Client: The target is a YgiT-type zinc finger protein from Thiohalocapsa: MPPPALNCPNCATQRLEAVLVRYRHRLGGHALIVEDVPCLRCPECGEEYLDIATLKLIESAHTAFRDRDRNRDTTQTRRARFADLGLP

The starting nanobody, numbered sequentially along the chain, is: QVQLVEYGGGSVQAGGYLRLSCVASGSISDIMAVGWYRQAPGKERELVASIFSFGLTSYADSVKGRFTISRDNAKNTVYLQMNSLKPEDTAVYYCAAFTLYGGPKTYWGQGTQVTVSS

The two are predicted to dock like this:
Amino acid sequence: MPPPALNCPNCATQRLEAVLVRYRHRLGGHALIVEDVPCLRCPECGEEYLDIATLKLIESAHTAFRDRDRNRDTTQTRRARFADLGLP
Amino acid sequence: QVQLVEYGGGSVQAGGYLRLSCVASGSISDIMAVGWYRQAPGKERELVASIFSFGLTSYADSVKGRFTISRDNAKNTVYLQMNSLKPEDTAVYYCAAFTLYGGPKTYWGQGTQVTVSS
């Protein structure tokens, strides 16, 4: 059940692995830490590649969290799980 | 769901050239990478070239300098320009799209025959 053979564009010869990572996104003075973000990682050089759809979802979710937190003087960092970002 | 259709296969003499096209439809915004693969009779399917949504490319050693992968986003099409073709390049060529966002998934085209004669 492995994904198709995709070679790392940095190393050229190593197969990329699908993994879940912690991703920190900043928007002004606000930070969102997203757990369990899907990415492709090279096991040799360690490069991590996120797709554009993943980044757009995180950015959209971060904007919503920042807007909800605007009435809290002390809240500058929000933590969420990736799977929860697309839910209403 | 992503649907892929390959075009451009055919027969050519050694030293010739062909350009393959992979036209994508459906949920194409989810595609993280498109790869061209080939399978000759009695051999395993092998990666030939790939292009990522962020623009980087990768090539198998056997085709470096001869093949070029490229993308036209307006047409939702990925190309494989194959120059200096050799009989060893004879195979069925497949394009595949890889999506990661909702869990890793691969979508395959039906394949197009490339035949390079001496």

Consultant: All structures and binding outcomes here are computed, not measured.

Client: Would the M32Q, L100M mutant bind less well than the starting design?

Consultant: Yes, less well, by prediction. Originally, M32 in CDR1 packs against target L40, Y49, L50 and D51, and L100 in CDR3 against target P38, C39 and L40. The mutant has no reliable pose. Polar glutamine may suit that largely hydrophobic patch poorly, but either edit could be responsible.

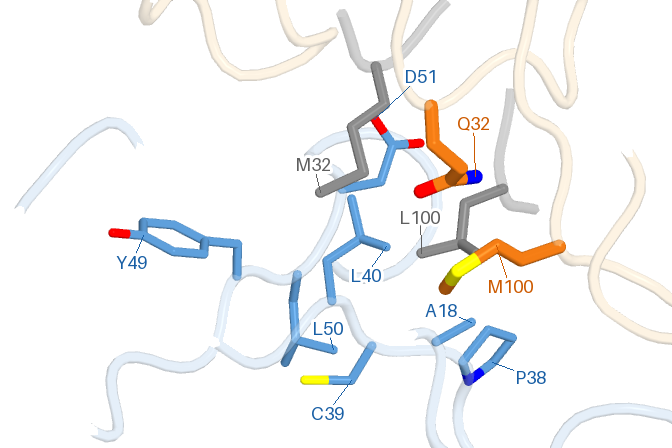
M32Q and L100M near target P38, L40 and Y49, with old side chains gray, new ones orange and target residues blue. Here and below, any dashes link polar atoms that lie close in one sampled model; the text goes by what most predictions agree on, which may be fewer bonds.

Client: Is M32Y with F54R and S58M worth pursuing?

Consultant: No, predicted binding is far worse. In CDR2, F54 originally rests on target Y49, while S58 grazes target N7, C8 and A12. The mutant's placement is uncertain, though disturbing both M32 and F54 plausibly costs it the grip on target Y49.

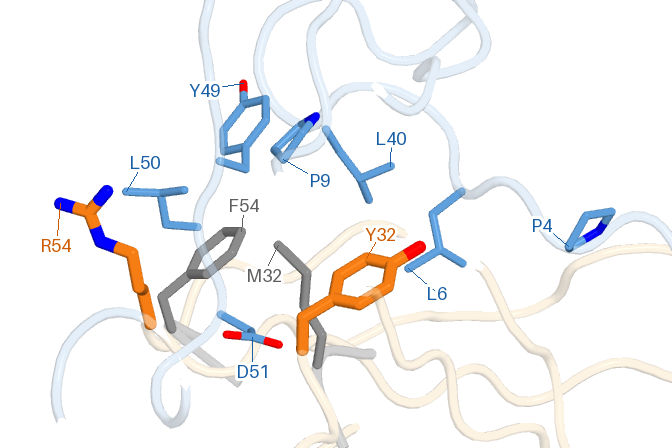
M32Y and F54R near target L40, Y49 and L50.

Client: Is S53D a gain-of-affinity edit?

Consultant: Yes, predicted affinity improves. This CDR2 serine only brushes target I52. Aspartate packs against target D51 and I52 and hydrogen-bonds to the I52 backbone, which apparently outweighs the like charge on D51. This becomes the current lead.

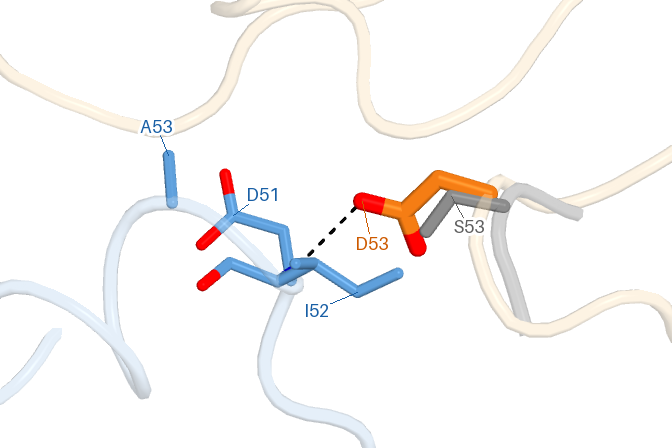
S53D beside target D51, I52 and A53.

Client: Would adding S58N, Y101F and T106W weaken binding?

Consultant: No, it is expected to bind better. N58 turns a glancing contact into packing on target N7 and hydrogen bonds to the backbone of target C8 and A12. In CDR3, Y101 touches target F82, whereas the less polar F101 also reaches target A53, T54 and L57. The broad W106 ring keeps threonine's contact with target P4 and adds L6, although binder L47 and F98 lose contact with L6 and P4, respectively. The edits share the credit, and all join the current lead.

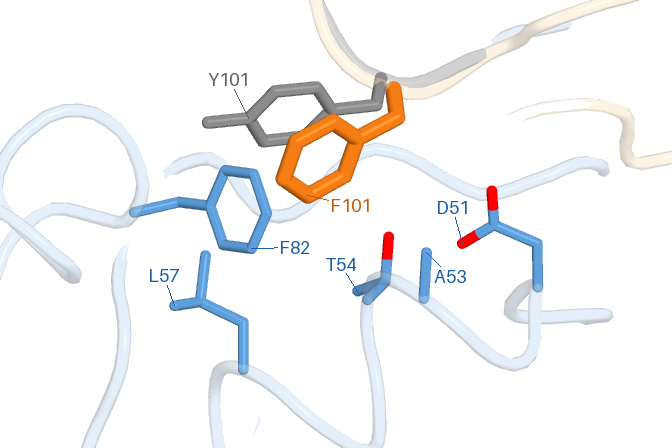
Y101F among target A53, T54, L57 and F82.

Client: Is F52W with W106V worth pursuing?

Consultant: No, modelled binding is far worse. In CDR2, W52 keeps phenylalanine's contacts with target L6, P9 and L16 and adds L40. However, V106 loses target L6, and binder N58 loses its bond to target C8. Crowding at 52 or lost coverage at 106 could explain it.

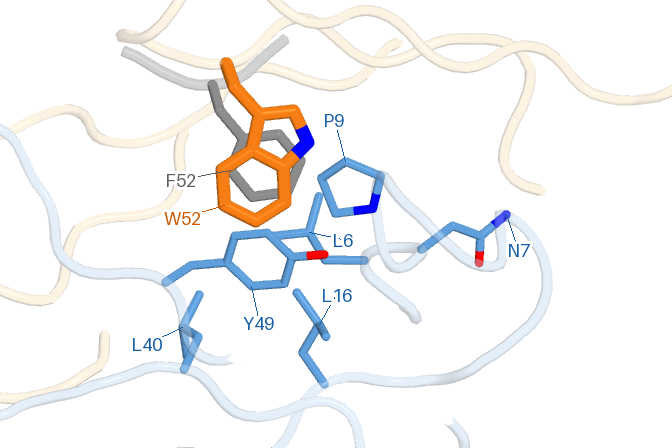
F52W near target L6, P9, L16 and L40.

Client: Does L56D with L100Y raise affinity?

Consultant: No, predicted affinity falls sharply. Position 56 in CDR2 still touches target P9, but now sets a charge against a nonpolar ring. Y100 keeps leucine's contacts, adding target A18 and a hydrogen bond to the target V19 backbone. This pair alone cannot show which edit hurts.

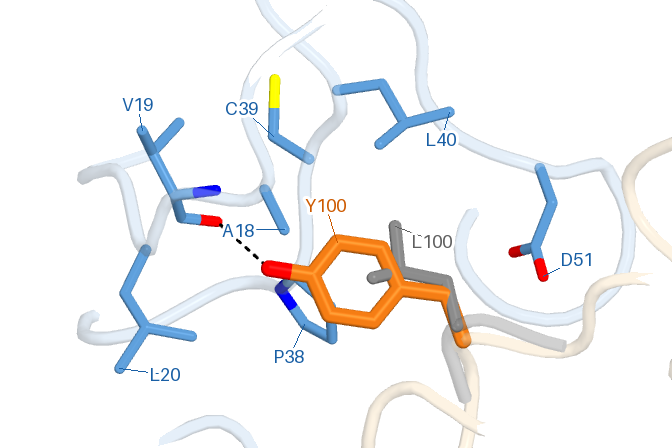
L100Y near target A18, V19, P38 and L40.

Client: Would the F54Y, F98E, F101P mutant bind less well than the current lead?

Consultant: Yes, far less well in the predictions, with no dependable pose. In the current lead, F54 meets target Y49, F98 in CDR3 covers target L6 and L40, and F101 lies against target A53, T54, L57 and F82. Charge beside leucines and a proline constraining the loop are both plausible liabilities.

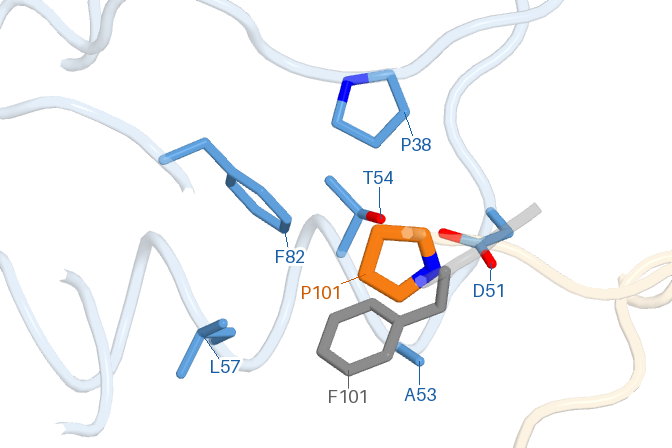
F101P, overlaid on the current lead's pose, near target A53, T54, L57 and F82.

Client: Is F54Q with L56Y and W106R worth pursuing?

Consultant: No, it is predicted to bind worse. Q54 leaves target Y49 for I52 and a hydrogen bond to the L50 backbone, while Y56 adds target Y49 to its P9 contact. R106 trades packing on target P4 and L6 for P3 and a bond to the P4 backbone. The new bonds may not repay the lost aromatic packing.

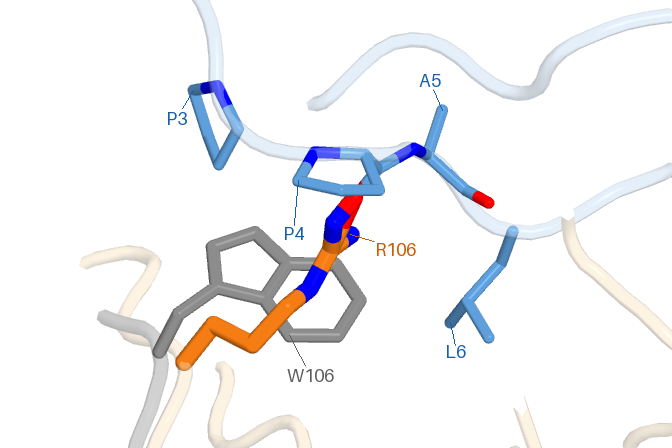
W106R beside target P3, P4 and L6.

Client: Does F52L with F98Y improve affinity?

Consultant: No, computed affinity drops steeply. L52 keeps target P9 but swaps L6 and L16 for Y49, and binder F54 shifts off that tyrosine. Y98 retains target L6 and L40 but brings a hydroxyl to a greasy surface. Either change could matter.

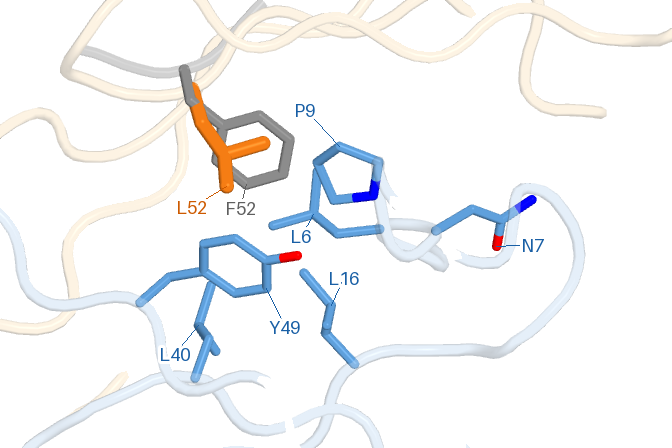
F52L near target L6, P9, L16 and Y49.

Client: Would N58F with P104F weaken binding?

Consultant: Yes, predicted binding is weaker. F58 packs on target N7 and A12 but cannot make asparagine's hydrogen bonds. In CDR3, P104 skims target A18, whereas F104 packs on A18, L20 and P38. Binder F52 and W106 also lose target L6, so the added packing may not cover the losses.

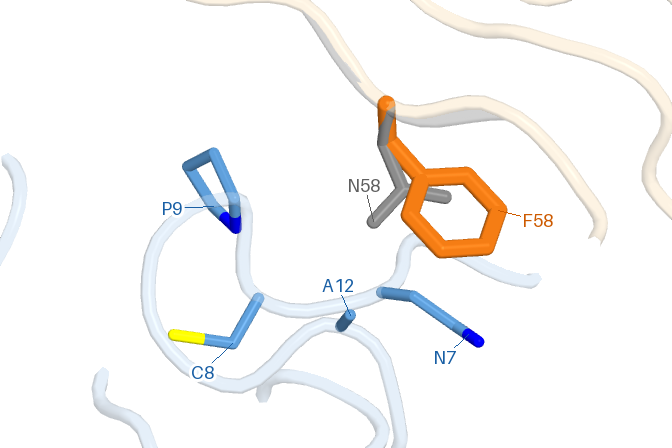
N58F beside target N7, C8 and A12.

Client: Is D30S worth pursuing?

Consultant: Not for binding, which is predicted to stay about the same. D30 in CDR1 grazes target D51 and A53, and serine grazes only D51. The position seems peripheral, and D30 stays.

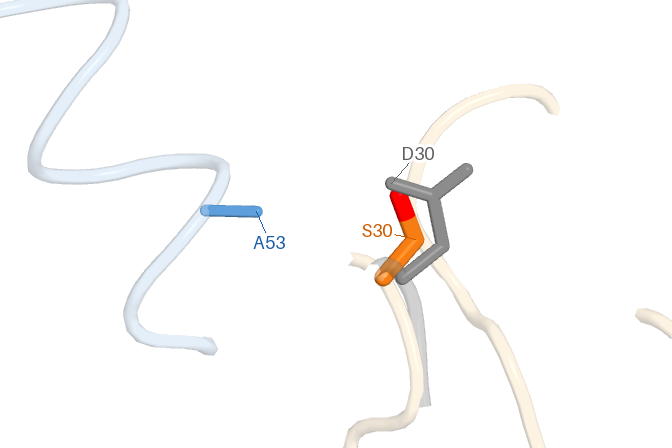
D30S near target A53.

Client: Is M32E with W106M an affinity gain?

Consultant: No, expected affinity is much lower, and no pose is trustworthy. Glutamate would bring charge to methionine's site by target L40, Y49 and the acidic D51, while M106 removes the ring covering target P4 and L6. Both may contribute.

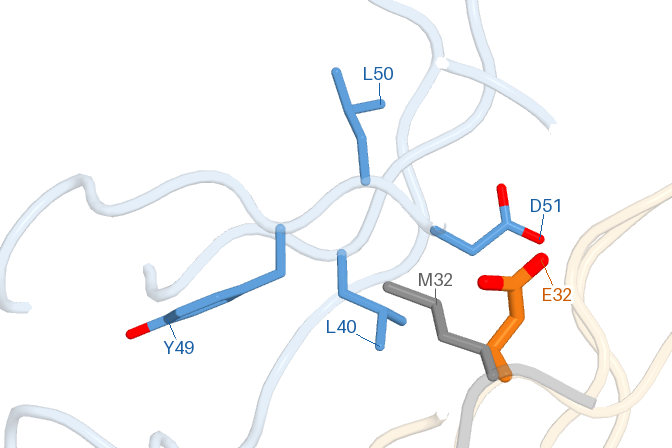
M32E near target L40, Y49, L50 and D51.

Client: Would P104V bind less well than the current lead?

Consultant: No, about as well, by prediction. Valine, like proline, hardly reaches target A18. Elsewhere, binder Y37 and A96 gain packing on target A5 and P4, respectively, and the binder's F101 backbone bonds to target D51, while W106 loses target L6. The current lead stands.

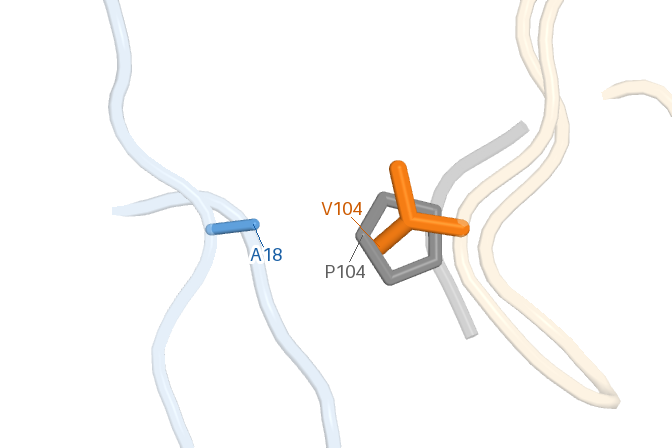
P104V beside target A18.

Client: Is L100Y alone worth pursuing?

Consultant: No, modelled binding is far worse, so this edit needs no help from L56D to do damage. Tyrosine again keeps target P38, C39 and L40 and adds A18 and the V19 backbone bond. Those contacts don't explain the drop; perhaps the site suits a smaller, nonpolar residue.

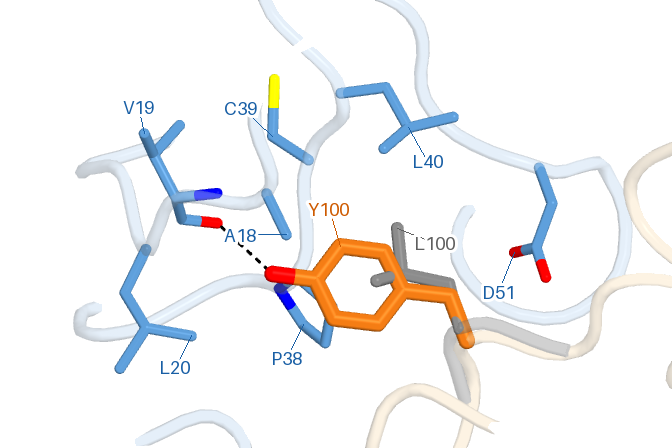
L100Y against target A18, V19, P38, C39 and L40.

Client: Does F98M with W106V increase affinity?

Consultant: No, predicted affinity is greatly reduced. M98 still touches target L6 and L40, V106 exchanges target L6 for P3 while keeping P4, and binder N58 loses its bond to target A12. Smaller side chains may cover this hydrophobic stretch less well than two rings.

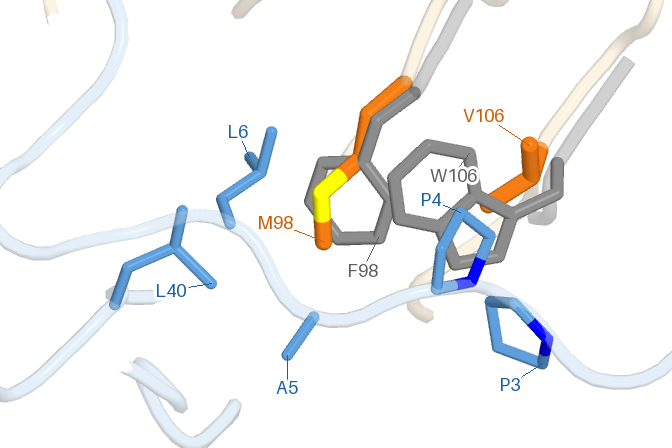
F98M and W106V near target P3, P4, L6 and L40.

Client: Would D53I weaken binding?

Consultant: Yes, greatly, according to the predictions. Isoleucine removes the like-charge pairing and still packs on target I52, but loses the D51 contact and the I52 backbone bond. With serine also inferior, that hydrogen bond looks important.

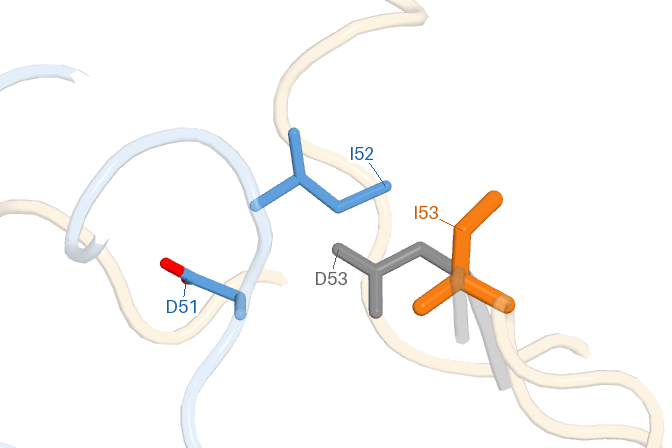
D53I beside target D51 and I52.

Client: Is T99I with P104V worth pursuing?

Consultant: Yes, it is predicted to bind better and becomes the current lead. Neither threonine nor isoleucine at 99 in CDR3 touches the target steadily, and V104 only skims target A18. The shifts seen with P104V recur, and binder F52 loses target L6. Since P104V alone is neutral, T99I seems to make the difference, alone or in combination. Contacts don't explain how; it may shape the loop.

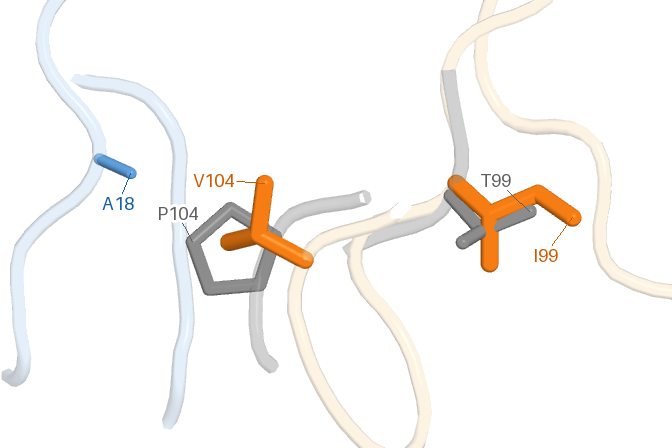
T99I and P104V, with target A18.

Client: Is F54I a gain-of-affinity edit?

Consultant: No, computed affinity is essentially unchanged. Position 54 moves from target Y49 to I52, while binder L56 picks up Y49, possibly compensating. F54 stays.

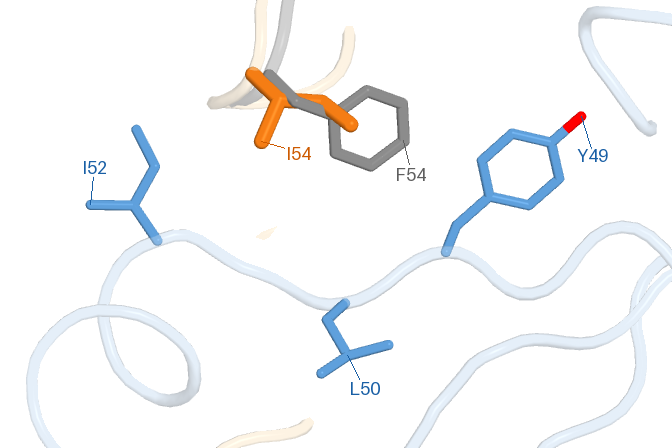
F54I near target Y49, L50 and I52.

Client: Would F52N with F54I bind less well than the current lead?

Consultant: Yes, predicted binding is far weaker, with no convincing pose. F54I alone is tolerated, which points to F52N. A small polar residue probably cannot replace the ring against target P9 and L16.

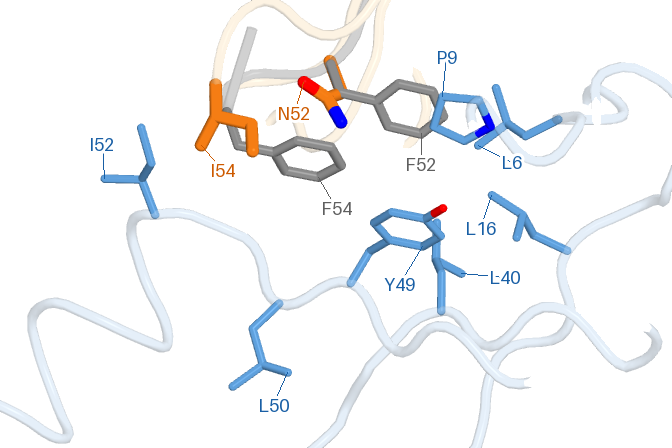
F52N and F54I, overlaid on the current lead's pose, near target P9, L16 and Y49.

Client: Which design is best overall?

Consultant: The one carrying S53D, S58N, T99I, Y101F, P104V and T106W. It has a confidently modelled interface and is predicted to bind far better than the start: QVQLVEYGGGSVQAGGYLRLSCVASGSISDIMAVGWYRQAPGKERELVASIFDFGLTNYADSVKGRFTISRDNAKNTVYLQMNSLKPEDTAVYYCAAFILFGGVKWYWGQGTQVTVSS

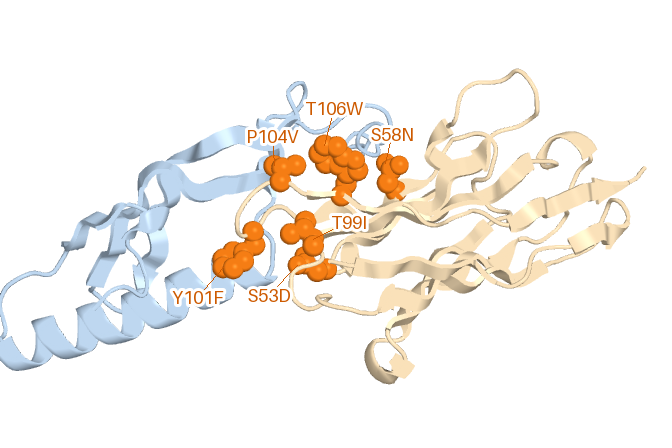
The final complex, with the target pale blue, the binder pale orange and side chains changed from the start as orange spheres.

Client: What does this target want from a binder?

Consultant: The predictions favor broad hydrophobic packing plus hydrogen bonds to the target's backbone. They favor M32 on target L40 and Y49, L100 on target P38 and C39, and aromatic rings at four sites: F52 on target P9 and L16, F98 on L6 and L40, F101 on A53, T54, L57 and F82, and W106 along the N-terminal prolines. Framework Y37 and W108 also hold that tail. The favored polar anchors are D53, bonding to target I52, and N58, bonding to target C8 and A12. I99 with V104 seems to help indirectly.

Binder positions 30, 54 and 104 tolerate the single edits tried. The predictions disfavor tyrosine at 100 and isoleucine at 53. With less certainty, because those edits come in groups, they also disfavor replacing M32, F52, N58, F98 or W106, or putting charge against the hydrophobic patches.